Biochemist: The target is the DUF3135 domain-containing protein from Motiliproteus.

Target sequence: MDISQKMSPRQQATLSTLIRRFNQERLPRIQAMQVRVHQGELLGEIELQYLERVIRDLRRNQAKALGNPRFEALLSKVVALYVDVTDKALENERAFRQR

Starting minibinder: MSKFEKFLAKLNIIFNVLNAATKFIKKVDNVSNNEEKLKELKEEKKEFKKDVKEILKDSGKENPELAKEIKEFVEQFFEVLEARLKEKEEEEKQ

The predicted pose of the binder on its target:
């Protein structure tokens, strides 16, 4: 049974808003960070605070959103980007400190 | 390790755990009406829990607060996973 068939119209509207916010705001911003870290840039305090806010938002909406295949697909793509960005940022930090 | 690097490493670990959990949920969502495959997924869930426990143990030695944050994330994922597996089992009986 498709889990999305069990969601109320209100729950579906809330989820669509979360998905739109990720696509319009969070995805472009993480993609820009991805380009910068792969060029060797270090992340700063502002970027780390933003990533912490992303995690906090996910914690608050995870149980409801994870029940929906559309959000899970988006989350999978976005989380992979966050992993890539933070992996590279750690590498850059360690390389810089060792210079 | 600097405070900045420790904070960044905390975020990286959380995202890695979240990434693994989303991949596992997608595997559960894609399983169809097959009792043997459902049993295999339950065993994979146990192995995933074991892997996360090791991550928490390693993180807890250096940063106990980080380990608590990861545990809260993982518990929410396991609740979703348990519900999904029960739904799949009930569908198999119909």

All structures and binding effects here are computed estimates, untested by experiment.

What does the binder candidate p.Leu11Tyr/p.Ile14Leu/p.Ile25Lys do?

Structural biologist: Binder Leu11 rests against target Leu48, Leu51, Glu52 and Ile55. Ile14 also meets target Ile55, and Ile25 grazes target Glu72. The combination is predicted to be neutral, so the start remains the incumbent. Tyr11 hydrogen-bonds to Glu52 and Lys25 pairs with Glu72, but the binder shifts and Leu14 makes little contact. Lost packing may cancel the polar gains.

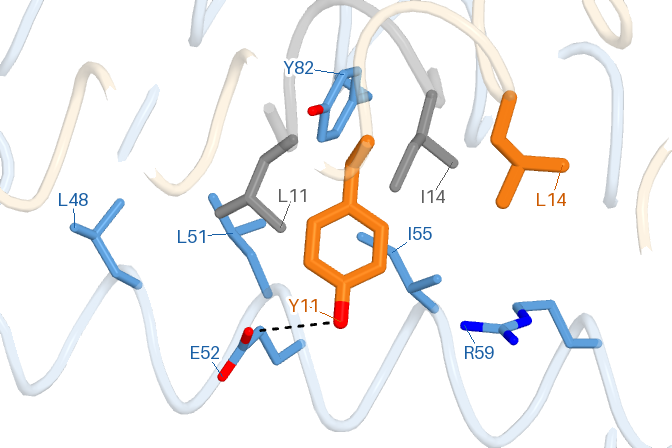
Binder p.Leu11Tyr/p.Ile14Leu, with old side chains gray, new ones orange, and target residues including Leu48, Glu52 and Ile55 blue. Only one of the repeated predictions is pictured each time, with dashes for its possible hydrogen bonds; only those that persist from model to model count as bonds in the text.

Biochemist: And p.Phe15Ile/p.Asp29Phe/p.Arg84Tyr?

Structural biologist: Phe15, on the binder's first helix, contacts target Leu51, Ile55, Tyr82 and Thr86. Target Glu72 lies near the like-charged Asp29 and forms a salt bridge with Arg84. Predicted binding is far weaker. No reliable placement emerges, so contacts cannot explain why.

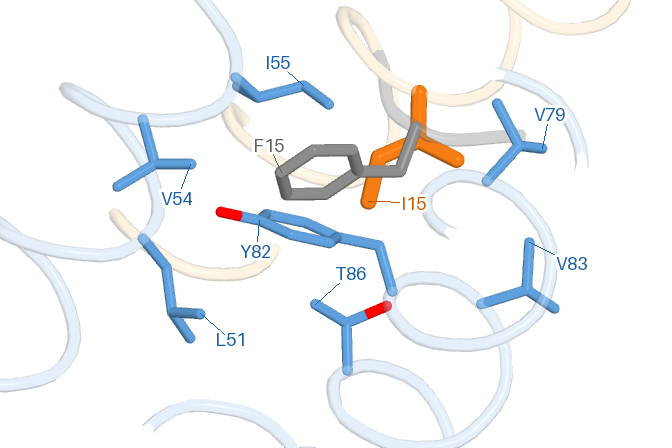
Binder p.Phe15Ile near target Ile55, Tyr82 and Thr86.

Biochemist: What about p.Phe4Tyr/p.Asn19Trp?

Structural biologist: Phe4 lies against target Leu43, Gly44, Glu45, Leu48 and Glu93, and Asn19 against target Val79. This candidate greatly underperforms in silico. Both side chains grow, but without a dependable model, crowding is only a guess.

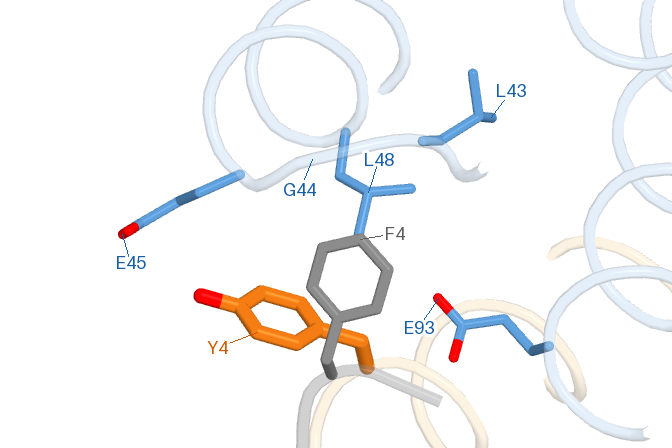
Binder p.Phe4Tyr beside target Leu43, Leu48 and Glu93.

Biochemist: How does p.Phe73Ala/p.Gln76Asp/p.Ala83Lys fare, on the third helix?

Structural biologist: Phe73 contacts target Ile55, Arg59 and Gln62, Gln76 hydrogen-bonds to that glutamine, and Ala83 has no steady partner. The set is predicted to boost binding and becomes the incumbent. Ala73 still touches Arg59, both its backbone and Asp76 keep hydrogen bonds to Gln62, and Lys83 stays free. Smaller residues may fit better here, though no mutation is tested alone.

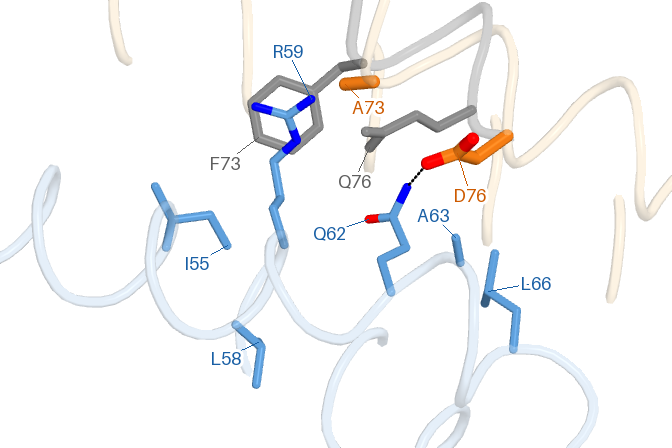
Binder p.Phe73Ala/p.Gln76Asp with target Ile55, Arg59 and Gln62.

Biochemist: On that background, what does p.Phe7Tyr/p.Phe15Arg/p.Asp76Glu do?

Structural biologist: Phe7 touches target Leu48 and Glu52, Phe15 covers target Ile55, Tyr82 and Thr86, and Asp76 bonds to target Gln62. The result is expected to be a much weaker binder. Tyr7 hydrogen-bonds to Glu52 and Arg15 pairs with target Asp87, but the binder shifts and Glu76 loses Gln62. Charge at position 15 may suit that largely nonpolar patch poorly.

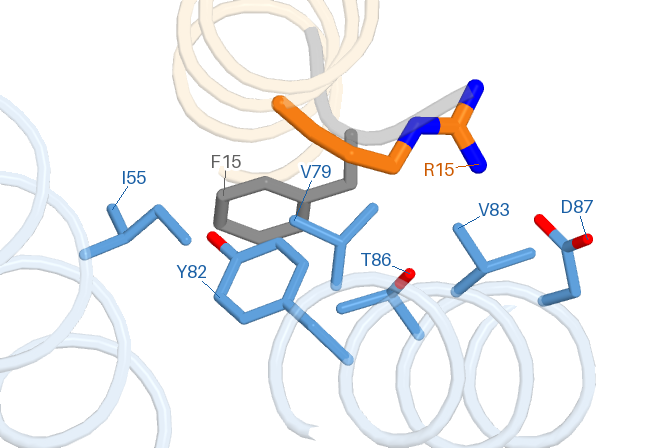
Binder p.Phe15Arg among target Ile55, Tyr82 and Asp87.

Biochemist: And p.Leu8Phe/p.Leu18Tyr/p.Asn19Leu?

Structural biologist: Leu8 nestles among target Leu48, Thr86, Ala89 and Leu90. Leu18 and Asn19 meet target Val79, with Asn19 also reaching target Val83. These mutations are predicted to diminish binding sharply. The placement is uncertain, though the new rings may be too bulky.

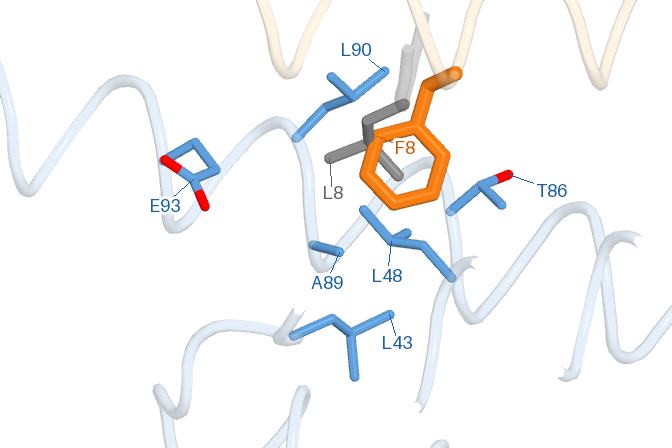
Binder p.Leu8Phe amid target Leu48, Ala89 and Leu90.

Biochemist: What happens with p.Leu8Trp/p.Ala9Tyr/p.Arg84Ile?

Structural biologist: Leu8 occupies that same niche, Ala9 touches target Leu90, and Arg84 pairs with target Glu72. Predicted binding is much weaker, with no trustworthy complex to inspect. Crowding around Leu90 or removing the salt bridge could contribute.

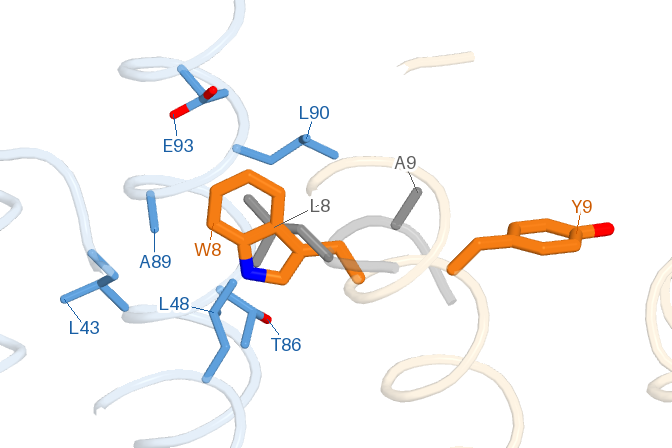
Binder p.Leu8Trp/p.Ala9Tyr near target Leu48 and Leu90.

Biochemist: What about p.Leu8Ala/p.Asn19Ala?

Structural biologist: Leu8 spans its niche, while Asn19 lies on target Val79 and Val83. The pair is predicted to be strongly deleterious. Ala8 keeps target Leu48 and Leu90 but loses Thr86 and Ala89, and Ala19 hardly reaches the valines. Binder Glu5 also loses its salt bridge to target Arg94. The alanines probably leave the interface underfilled.

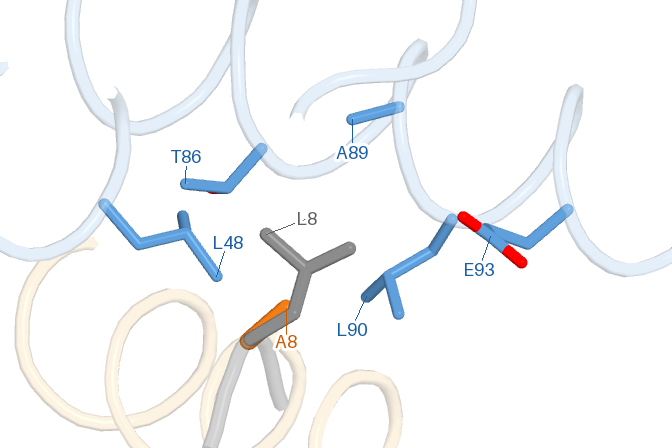
Binder p.Leu8Ala with target Thr86, Ala89 and Leu90.

Biochemist: And p.Leu11Glu/p.Phe15Leu/p.Phe77Leu?

Structural biologist: In the incumbent, Leu11 meets target Leu48, Phe15 target Ile55, Tyr82 and Thr86, and Phe77 target Gln62 and Leu75. This candidate underperforms severely in silico. Its arrangement is unresolved, but removing aromatic surface and placing charge beside a leucine could both be costly.

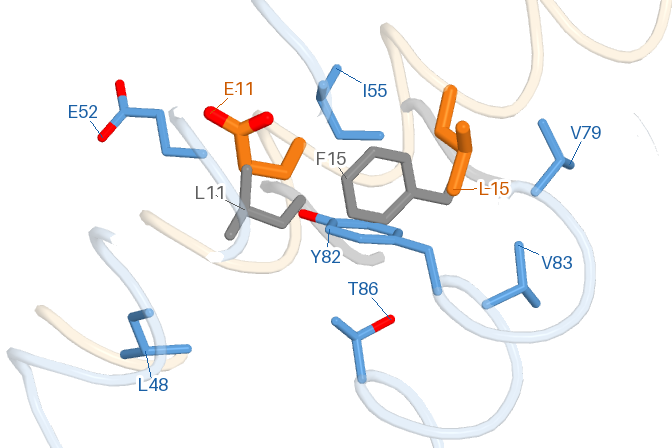
Binder p.Leu11Glu/p.Phe15Leu beside target Leu48, Ile55 and Tyr82.

Biochemist: How about p.Asn12His/p.Thr22Ser?

Structural biologist: Asn12 hydrogen-bonds to target Thr86 and Asp87 and touches Leu90, while Thr22 contacts target Leu75 and Ser76. A far weaker binder is expected. No convincing complex shows why, although histidine may not reproduce the amide's bonding geometry.

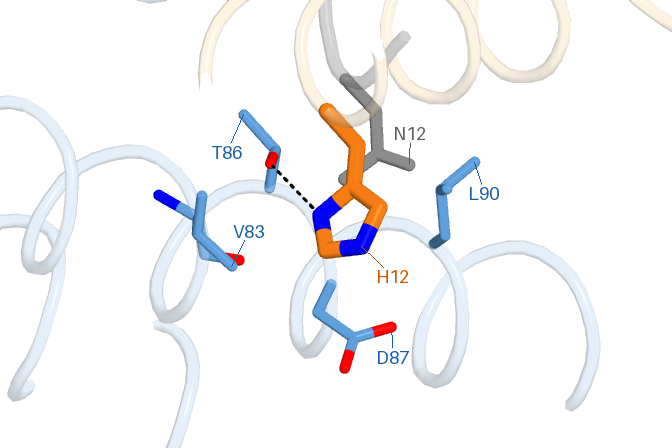
Binder p.Asn12His near target Thr86, Asp87 and Leu90.

Biochemist: What does p.Phe4Arg/p.Leu18Ile do?

Structural biologist: Phe4 lies along target Leu43 through Glu45, plus Leu48 and Glu93, and Leu18 touches target Val79. Predicted binding is stronger, making this the incumbent. Arg4 keeps Leu48 and adds a salt bridge to Glu93, while Ile18 retains Val79. The charge pair is a plausible reason, though Ile18 may contribute.

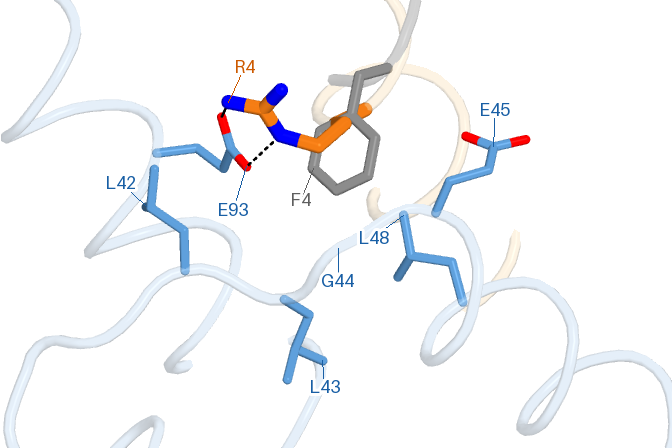
Binder p.Phe4Arg with target Leu43, Leu48 and Glu93.

Biochemist: From there, what about p.Leu8Val/p.Asp29His?

Structural biologist: Leu8 still contacts target Leu48, Thr86, Ala89 and Leu90, and Asp29 sits near target Glu72. The mutations are predicted to diminish binding greatly. His29 removes the like-charge pairing, but Val8 loses Thr86, and binder Ala73 and Asp76 lose their hydrogen bonds to target Gln62. Valine may be too short.

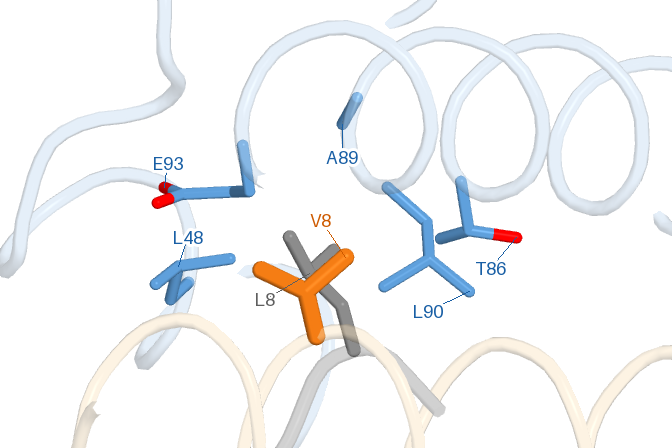
Binder p.Leu8Val among target Leu48, Thr86 and Leu90.

Biochemist: And p.Phe7Pro/p.Asn12His/p.Asp29His?

Structural biologist: Phe7 rests on target Leu48 and Glu52, Asn12 bonds to target Thr86 and Asp87, and Asp29 neighbors target Glu72. This set is predicted to be highly deleterious. Pro7 makes scant contact, His12 loses the Asp87 hydrogen bond, and His29 has no steady partner. Binder Lys10 also loses its salt bridge to Glu52. Proline may additionally distort the helix.

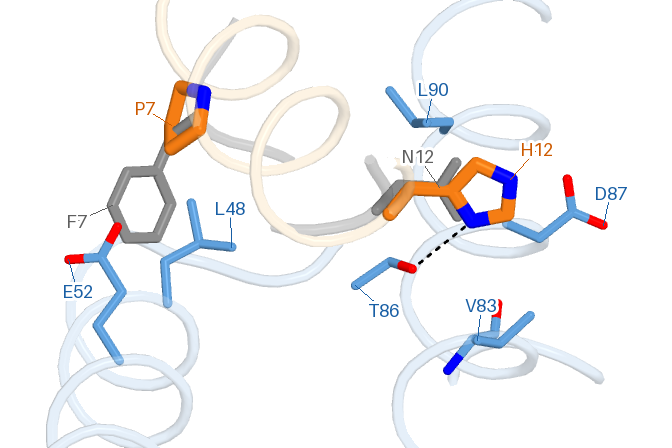
Binder p.Phe7Pro/p.Asn12His near target Leu48, Glu52, Thr86 and Asp87.

Biochemist: How does p.Phe15Trp/p.Asp29Tyr fare?

Structural biologist: Phe15 now contacts target Ile55 and Tyr82, with Asp29 still near target Glu72. In silico, the candidate underperforms by a wide margin. Trp15 reaches further, adding target Val54, Leu58, Val79 and Val83, and Tyr29 meets target Gly67 and Pro69. However, binder Arg4, Leu8 and Asn12 each lose some packing, so the larger ring may unsettle the helix's fit.

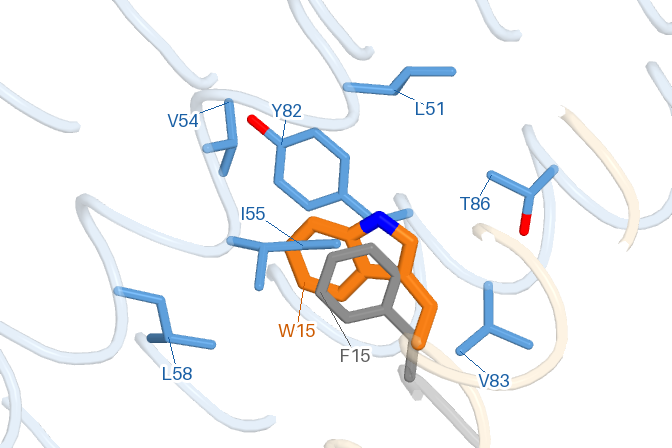
Binder p.Phe15Trp amid target Ile55, Leu58 and Tyr82.

Biochemist: What about p.Phe7Trp/p.Ile18Arg/p.Thr22Asp?

Structural biologist: Phe7 meets target Leu48 and Glu52, Ile18 target Val79, and Thr22 target Leu75. Predicted binding is far weaker. There is no reliable geometry to read, but charges may be unwelcome against that valine and leucine.

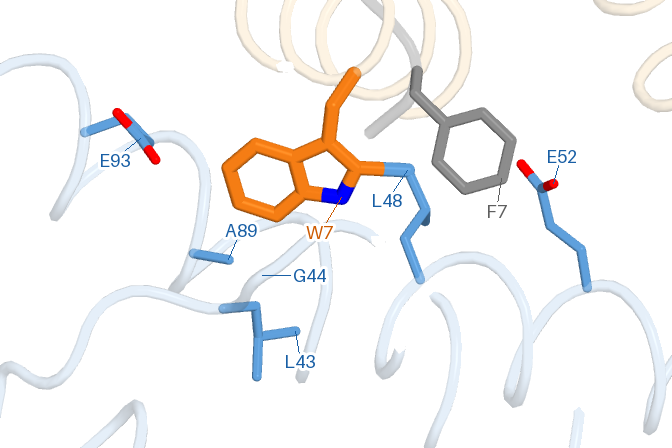
Binder p.Phe7Trp beside target Leu48 and Glu52.

Biochemist: And p.Phe7Met/p.Glu72Asp?

Structural biologist: Phe7 has those same partners, and the binder's own Glu72 only brushes target Arg59 and Gln62. The pair is predicted to be neutral, so the incumbent stays. Met7 keeps target Leu48 and Asp72 remains marginal, suggesting position 7 can do without a ring.

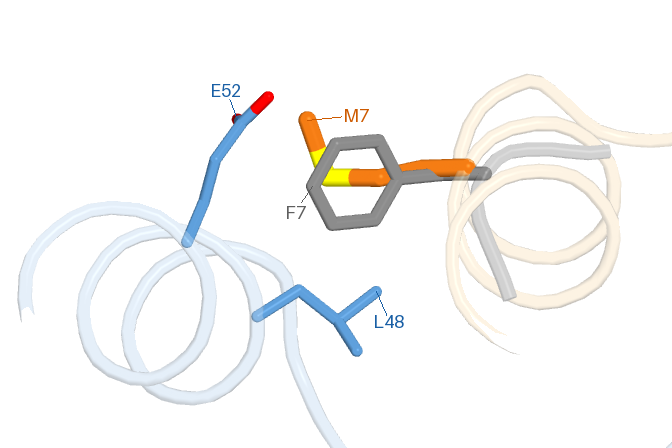
Binder p.Phe7Met with target Leu48 and Glu52.

Biochemist: What happens with p.Arg4Lys/p.Phe7Leu/p.Ala73Gly?

Structural biologist: Arg4 engages target Leu48 and Glu93, Phe7 touches target Leu48 and Glu52, and Ala73 makes a backbone hydrogen bond to target Gln62. This candidate outperforms the incumbent in silico and replaces it. Lys4 keeps arginine's contacts and adds a hydrogen bond to the target's Leu43 backbone, while Leu7 retains both partners. Gly73 scarcely touches the target, and binder Glu5 and Thr22 lose target Arg94 and Leu75, respectively. A better fit near Leu43 may outweigh those losses, but the contributions cannot be separated.

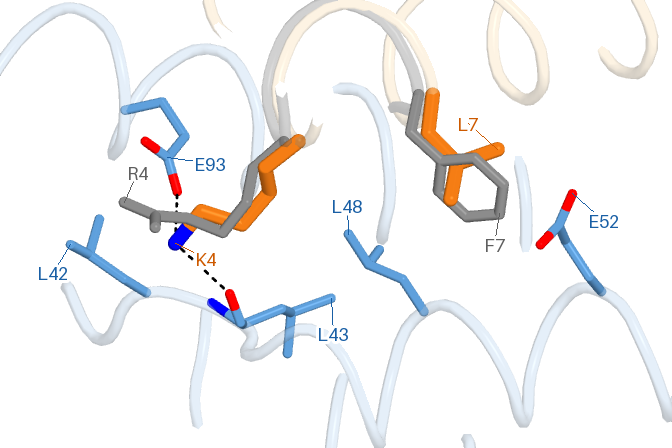
Binder p.Arg4Lys/p.Phe7Leu near target Leu43, Leu48, Glu52 and Glu93.

Biochemist: Which design comes out best overall?

Structural biologist: That one, which is expected to be a much stronger binder than the start. It carries p.Phe4Lys/p.Phe7Leu/p.Leu18Ile/p.Phe73Gly/p.Gln76Asp/p.Ala83Lys.

Final sequence: MSKKEKLLAKLNIIFNVINAATKFIKKVDNVSNNEEKLKELKEEKKEFKKDVKEILKDSGKENPELAKEIKEGVEDFFEVLEKRLKEKEEEEKQ

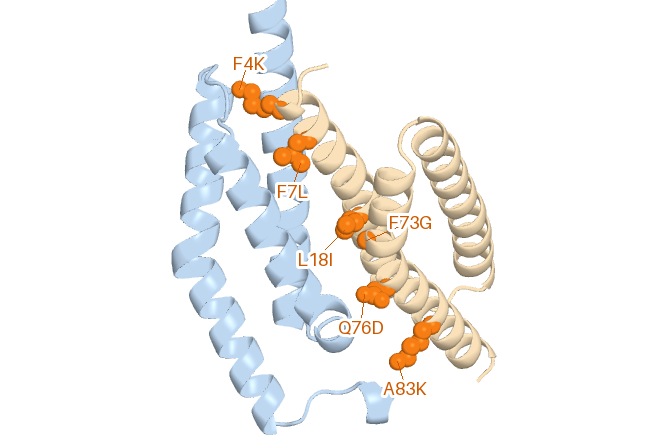
The final complex, with the target pale blue, the binder pale orange, and side chains differing from the start as orange spheres.

Biochemist: So what does this target want from a binder?

Structural biologist: Mutations come in groups, so preferences at single positions are inferences. On the binder's first helix, the predictions favor closely fitted hydrophobic residues: Leu8 between target Leu48 and Leu90, Phe15 against target Ile55 and Tyr82, and Ile18 or leucine on target Val79. Position 7 accommodates leucine, methionine or phenylalanine. They also favor Asn12 bonding to target Thr86 and Asp87, and lysine or arginine at position 4 facing target Glu93.

On the third helix, they favor a small residue at 73, Asp76 bonding to target Gln62, Phe77 and Val80 covering target Leu66, and Arg84 pairing with target Glu72. They disfavor candidates that resize Leu8 or Phe15, replace Asn12 with histidine, put proline in the first helix, or place charges on the target's nonpolar patches.